Reading a nanobody interface with kinase-associated lipoprotein B

A phenylalanine on a loop of the target, kinase-associated lipoprotein B from Bacillaceae, nestles against this nanobody's framework, while charged and aromatic residues meet its three binding loops, CDR1 to CDR3.

Target: MSIVQAKYKTGVYIGEVVEMRESEQRGLIKVLAVLKHPTQGDLHNPKQTEGVFFHQRKALAEFEKTWVPLATIKPYEGNVPSYSDSLRSALEEKIDELTHKQSEFSNQSLKHLQELKDEYGL

Starting nanobody: QVQLVESGGGMVQPGGSLRLSCAASGFDISFHDMSWVRRAPGKGPEWVSTIENGRGTTNYADSVKGRFTISRDNAKNTLYLQMNSLKPEDTALYYCAAEDFFGRYEHWGQGTQVTVSS

Predicted complex (target, then binder):
């Protein structure tokens, strides 16, 4: 098994490649660490709505297996941090990025991230 | 030909339970994050819950945490929502949706009506 960096939506992770399905352009990744915490509230565009609704997006859990696009997988060189340390750092970095903004999006995003901080036990 | 078909809605008293199903055809739900979104009368869409692809993480809106459980059966290509301790505020048309790689809702069902009234 190889250690890779991979994207899953807006999050970025370190993981092990478990399986490759070239015909579907997917790789199954077992998560070892979080490099970048997901963006909160990916805006939805329902067929008939102009409204914006906002949902919470958790980072993938330690050892969670998820399918990611092959195009987002690349070799990872370096030490693999502990999952808990990497999650804390990634979450704190996302919070810091948003703290400098004054928007409805950033305020709602920070609310979700604080809830997640509690759920993660950080 | 991609299709999502919701079922299991109905009328129920407050405190009751319902289990919604969403049968997918034309694509493999195991590669997609799958979500439930609801639209109450006179309101815009409200995200309810998401189950991530593979054996993925579940996420819930605060308004339903502890009462609703999202799940999937990849062998049956079907998504579920178990709704317990239903409240009048849960009355809505419930849609099943599949997310693309970027987290945008790519495929939608027609919805199934849930009505909670005494």
């Amino acid at each position: 098994m190889s250690i890779v960096q991979a994207k899953y939506k807006t999050g970025v992770y370190i993981g092990e490649v478990v399986e490759m399905r070239e015909s579907e352009q997917r790789g199954l990744i077992k998560v070892l660490a979080v490099l970048k915490h997901p963006t909160q509230g990916d805006l939805h565009n329902p067929k008939q709505t102009e409204g914006v609704f906002f949902h919470q997006r958790k980072a993938l859990a330690e050892f969670e297996k998820t399918w990611v696009p092959l195009a987002t997988i690349k070799p990872y060189e370096g030490n693999v941090p502990s999952y808990s340390d990497s999650l804390r750092s990634a979450l704190e970095e996302k919070i810091d990025e948003l703290t400098h903004k004054q928007s409805e999006f950033s305020n709602q995003s920070l609310k979700h991230l604080q809830e997640l901080k509690d759920e993660y036990g950080l | 030909q991609v299709q999502l078909v919701e079922s299991g809605g109905g009328m129920v008293q407050p405190g009751g339970s319902l289990r919604l199903s969403c049968a997918a055809s034309g694509f493999d739900i195991s590669f997609h994050d799958m979500s439930w979104v609801r639209r109450a009368p006179g309101k815009g869409p409200e995200w309810v819950s998401t189950i991530e692809n593979g054996r993925g993480t579940t996420n819930y809106a605060d308004s339903v945490k502890g009462r609703f459980t999202i799940s999937r059966d990849n062998a049956k290509n079907t998504l579920y929502l178990q709704m317990n301790s239903l409240k009048p505020e849960d009355t809505a048309l419930y849609y099943c949706a599949a997310e693309d790689f970027f987290g945008r809702y790519e495929h939608w069902g027609q919805g199934t009506q849930v009505t909670v009234s005494s």

All structures and outcomes here are computed predictions rather than measurements. Numbering is sequential along each chain, and residues are the binder's unless assigned to the target.

Ser30 in CDR1 grazes target Trp67. Would Ser30Arg be a step backward? No, predicted binding more or less stands still, and the start remains the running best. The arginine lies near the like charge of target Arg21.

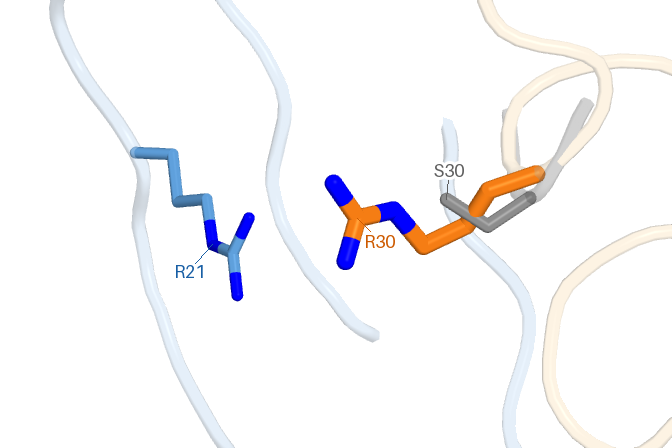
Ser30Arg beside target Arg21, with the old side chain gray, the new one orange and target residues blue. Each close-up shows one of several predicted models, with close polar atoms joined by dashes; a bond that most other predictions lack is treated as absent in the text.

Glu52 in CDR2 sits near another acid, target Glu64. How should Glu52Arg rank against the running best? Above it in predicted binding, so it is carried forward. Arg52 forms a salt bridge with target Glu64, rests against target Leu60 and hydrogen-bonds to the target backbone at Lys58 and Ala59. Turning repulsion into attraction probably explains the gain.

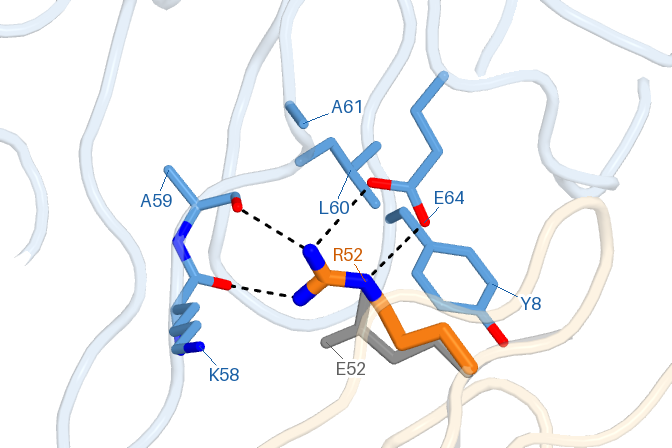
Glu52Arg with target Lys58, Ala59, Leu60 and Glu64.

In CDR1, Phe31 lies against target Glu24, Arg26 and Trp67, and Asp33 bonds to target Tyr8 and Lys9. In CDR3, Gly103 skims the surface and Tyr105 meets target Phe53 and His55. Is Phe31Glu + Asp33Trp + Gly103Met + Tyr105Ser stronger or weaker than the running best? Far weaker, by prediction. No reliable pose emerges, so blame cannot be apportioned.

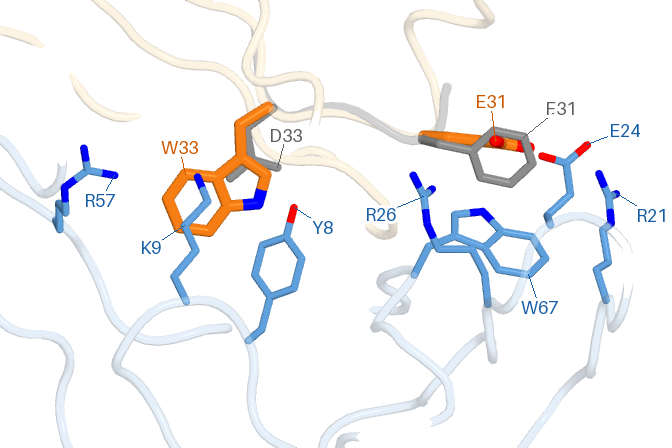
Phe31Glu + Asp33Trp laid onto the earlier design's pose, near target Tyr8, Lys9 and Trp67.

Glu99 in CDR3 forms salt bridges with target Lys9 and Arg57. Would Glu99Arg set the binder back? Yes, predicted binding worsens sharply. The candidate cannot be placed with confidence, plausibly because it brings a positive charge between two others.

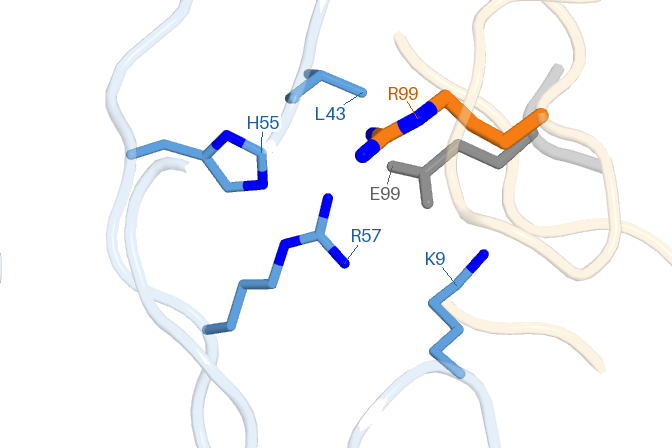
Glu99Arg with target Lys9 and Arg57.

Arg104 in CDR3 leans on target His44. Where should Arg104Met rank? About level in predicted binding, so it is not kept. Methionine only brushes target Leu43 and His44, suggesting that the arginine's contact contributes little.

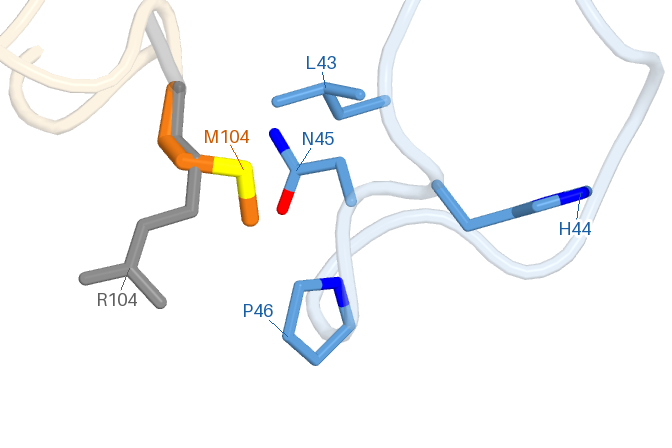
Arg104Met with target Leu43 and His44.

Asn53 in CDR2 hydrogen-bonds to target Tyr8, Thr66 and the Trp67 backbone, while Gly54 grazes target Lys65 and Trp67. With two aromatics also replaced, is Phe31His + Asn53Asp + Gly54Leu + Tyr105Ser stronger or weaker? It is predicted to be much weaker, with no dependable pose. Disturbed hydrogen bonds or lost ring packing could contribute.

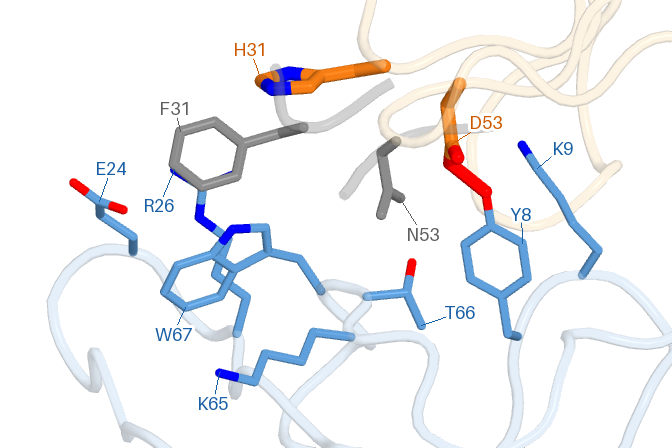
Asn53Asp + Phe31His with target Tyr8, Thr66 and Trp67.

Asn59 in CDR2 touches target Lys58 and bonds to the backbone of target Gln56. Would Asn59Tyr lose ground? No, modelled binding holds steady, leaving the running best unchanged. Tyrosine lies along target Gln56, Arg57 and Lys58, and framework contacts appear, perhaps offsetting hydrogen bonds lost at binder positions 58 and 59.

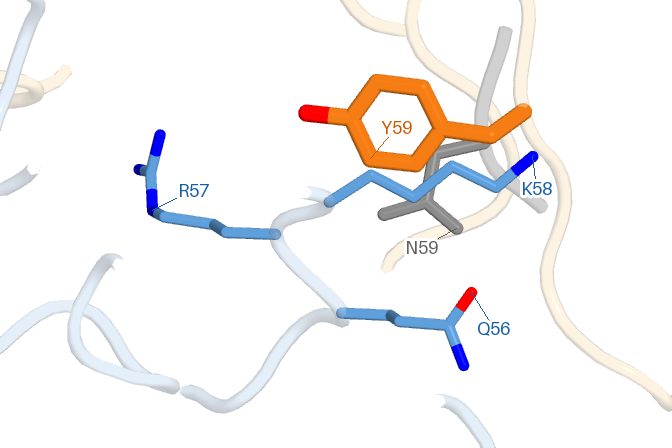
Asn59Tyr with target Gln56, Arg57 and Lys58.

Phe101 in CDR3 rests on target Pro69. How should Phe101Trp rank? Level in the prediction, and it is set aside. The larger ring also reaches target Arg26, but binder Thr58 loses its backbone hydrogen bond.

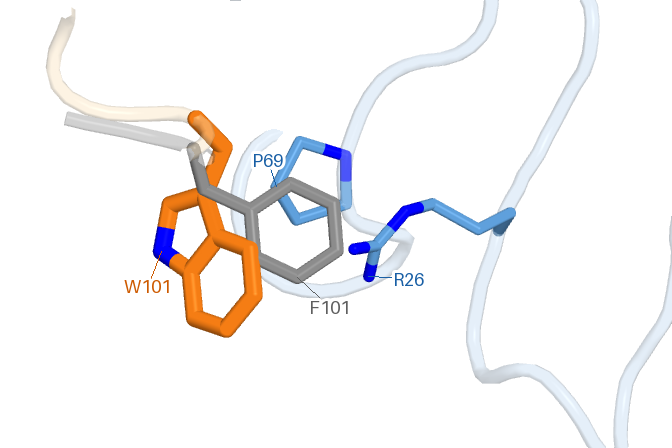
Phe101Trp with target Arg26 and Pro69.

Phe31 and Asn53 share target Trp67, Glu99 pairs with target Lys9 and Arg57, and Tyr105 bonds to target His55. Is Phe31Tyr + Asn53Val + Glu99Ala + Tyr105Phe stronger or weaker? Far weaker, as computed, and without a trustworthy pose. The aromatic swaps are conservative, making the lost polar side chains likelier causes, though neither is isolated.

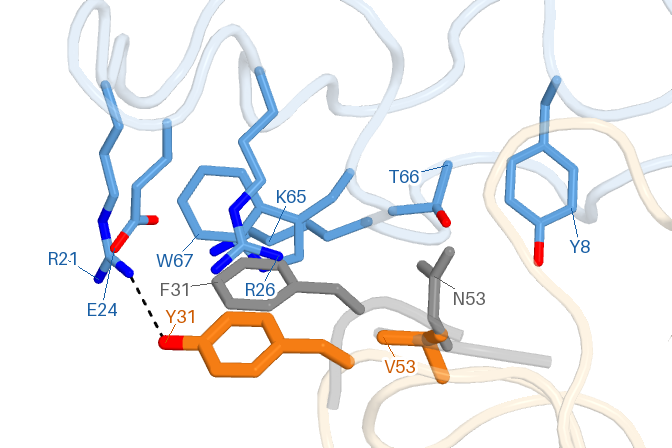
Asn53Val + Phe31Tyr with target Tyr8, Thr66 and Trp67.

In CDR2, Thr57 bonds to target Glu64 and the Thr58 backbone to target Lys58. Phe31 and Arg104 touch target Trp67 and His44, respectively. Would Phe31Gln + Thr57Tyr + Thr58Ile + Arg104Tyr be a step backward? No, it is a predicted tie and is not adopted. Packing on target Trp67 shifts from binder positions 31 and 53 to Phe101, and Tyr57 meets target Ala61 and Glu64, so gains may balance losses.

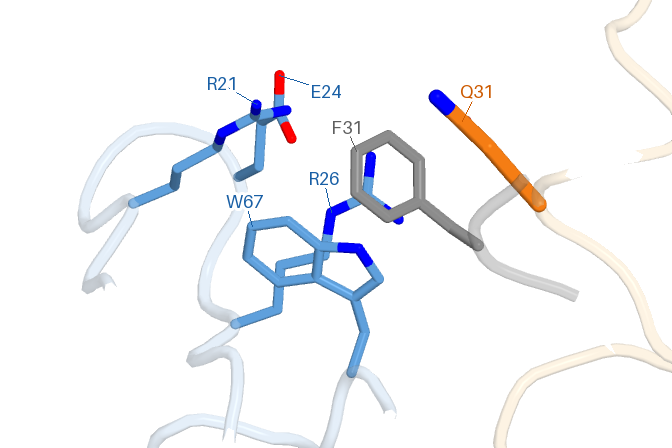
Phe31Gln with target Glu24, Arg26 and Trp67.

Gly54 skims target Trp67, while Phe101, Arg104 and Tyr105 meet target Pro69, His44 and Phe53, respectively. Where does Gly54Pro + Phe101Tyr + Arg104Ser + Tyr105Pro rank? Its predicted binding matches the running best, which stays. Pro54 contacts target Leu28 and Trp67, Tyr101 bonds to target Arg26, Ser104 bonds to target His44, and Pro105 still touches target Phe53. In this company, Tyr105 seems dispensable.

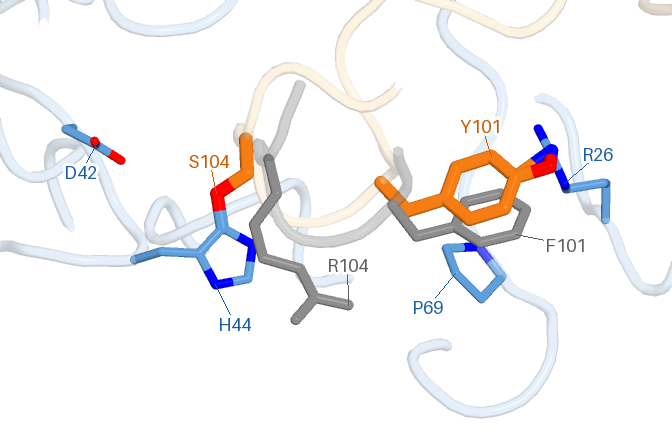
Phe101Tyr + Arg104Ser with target Arg26, His44 and Pro69.

Ser30, Phe31 and Asn53 gather around target Trp67, and Asn59 bonds to target Gln56. Is Ser30Met + Phe31Trp + Asn53Trp + Asn59His stronger or weaker? Weaker, by prediction. Both tryptophans reach target Trp67, but position 31 gives up target Glu24 and Arg26, and Arg52 loses its bond to target Ala59. The added bulk may fit poorly.

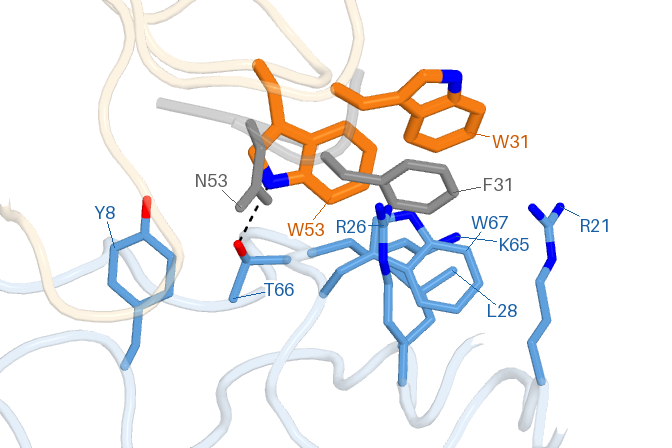
Asn53Trp + Phe31Trp with target Lys65, Thr66 and Trp67.

Would Phe101Val, shrinking the side chain on target Pro69, be a setback? No, expected binding is about the same, and Phe101 stays. Valine keeps that contact, which apparently needs no large ring.

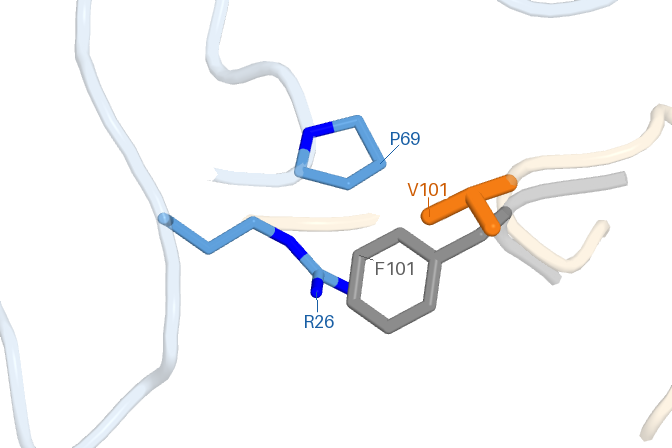
Phe101Val with target Arg26 and Pro69.

Asp33 and Arg52 pair with target Lys9 and Glu64, which Phe102 and Gly56, respectively, only brush. How should Asp33Glu + Arg52Trp + Gly56Pro + Phe102Pro rank? Far below the running best in predicted binding. Its placement is uncertain, but tryptophan cannot supply arginine's salt bridge, and the prolines may distort the loops.

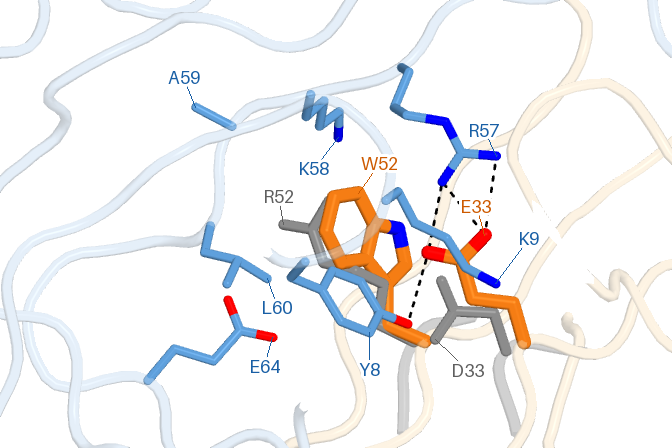
Arg52Trp + Asp33Glu with target Tyr8, Lys9 and Glu64.

Asp33 hydrogen-bonds to target Tyr8 and forms a salt bridge with target Lys9. Does Asp33Phe make a stronger binder or a weaker one? A far weaker one is predicted, with no convincing pose. This spot probably needs a small polar partner, which a bulky nonpolar ring cannot replace.

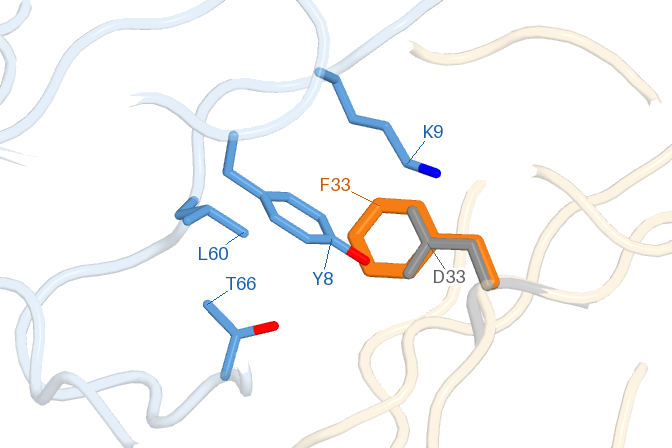
Asp33Phe with target Tyr8 and Lys9.

Arg55 in CDR2 makes glancing contact with target Lys65. Would Arg55Glu be a step backward? No, it is a predicted step forward and joins Glu52Arg in the running best. Glu55 settles against target Glu64 and Lys65, hydrogen-bonding to the latter's backbone, partly through its own. Removing a positive charge beside the lysine likely lets the loop approach.

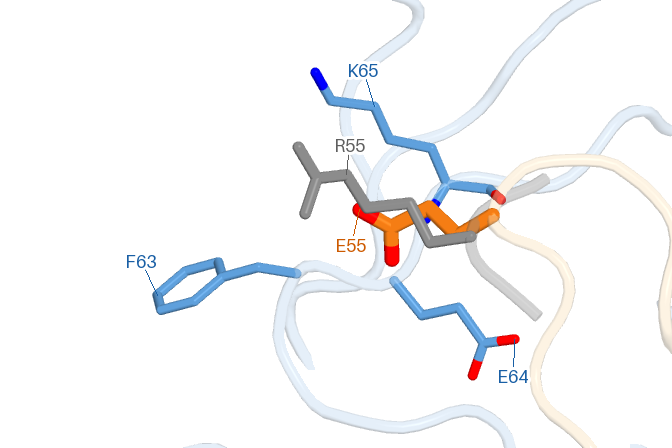
Arg55Glu with target Phe63, Glu64 and Lys65.

Phe31 and Asn53 still hold target Trp67. Phe101 now touches target Lys7, Tyr8, Pro69 and Thr72, and Tyr105 meets target Leu43 and Phe53. Where should Phe31Glu + Asn53Ser + Phe101Tyr + Tyr105Ser rank? Far below the running best, as modelled. The binder shifts, Glu31 finds no lasting partner, both serines make only faint contact and Tyr101 retains just target Pro69. Thinning several contacts together probably causes the drop.

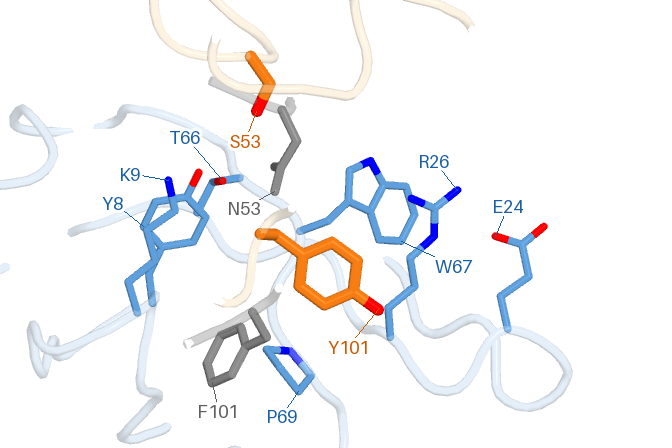
Phe101Tyr + Asn53Ser with target Tyr8, Trp67 and Pro69.

Glu55 bonds to target Lys65, Phe101 covers the patch around target Pro69, Phe102 grazes target Lys9 and Tyr105 meets target Phe53. Is Glu55Asp + Phe101Asp + Phe102Asp + Tyr105Pro stronger or weaker? Stronger, by prediction, and it becomes the running best. Asp55 keeps the backbone bonds, Asp101 forms a salt bridge with target Arg26, and Pro105 rests on target His44. Asp102 only skims target Lys9, which gains a bond from the Asp100 backbone. A more acidic CDR3 plausibly suits these basic residues, though no single mutation can take credit.

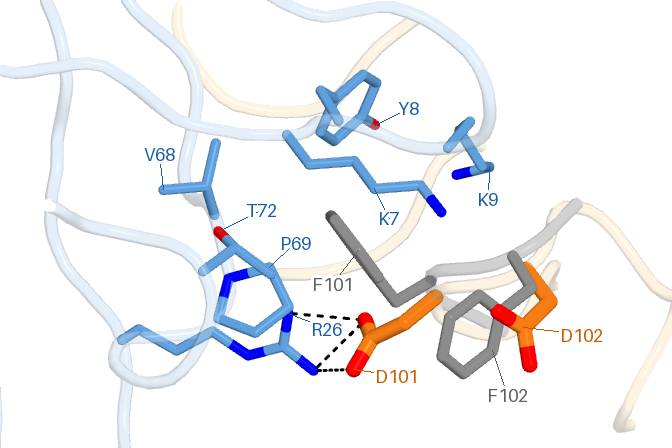
Phe101Asp + Phe102Asp with target Lys9, Arg26 and Pro69.

The best design overall carries Glu52Arg + Arg55Asp + Phe101Asp + Phe102Asp + Tyr105Pro. It is predicted to bind far better than the start, with moderate confidence in the modelled interface.

Final nanobody: QVQLVESGGGMVQPGGSLRLSCAASGFDISFHDMSWVRRAPGKGPEWVSTIRNGDGTTNYADSVKGRFTISRDNAKNTLYLQMNSLKPEDTALYYCAAEDDDGRPEHWGQGTQVTVSS

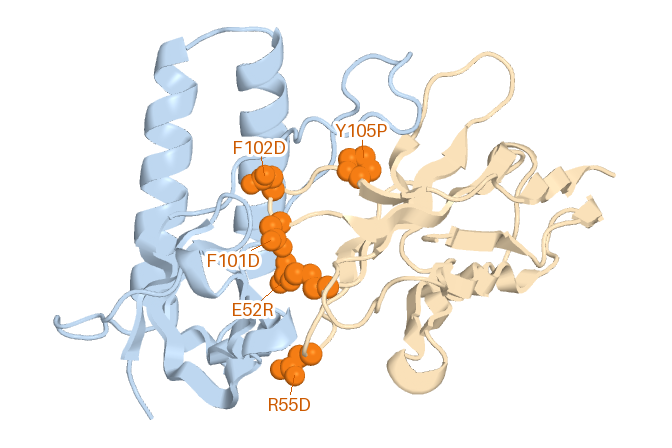
The whole final complex, target pale blue and binder pale orange, with side chains that differ from the start as orange spheres.

The predictions favor charges matched locally to the target: arginine at binder position 52 facing target Glu64, an acid at 55 beside target Lys65, Asp33 at target Tyr8 and Lys9, and Glu99 between target Lys9 and Arg57. Framework Val37, Pro45 and Trp47 provide nonpolar cover for target Phe53, although no candidate tests them.

Evidence from combined mutations also favors keeping Asn53 for its hydrogen bonds and, less firmly, Phe31 against target Trp67. Binder positions 101 and 104 tolerate variety, and aspartates at 101 and 102 do well alongside Pro105. The predictions argue against a positive charge at 99, a nonpolar ring at 33, and paired tryptophans at 31 and 53. Serine at 105 also warrants caution, since it appears only in combinations predicted to bind far worse.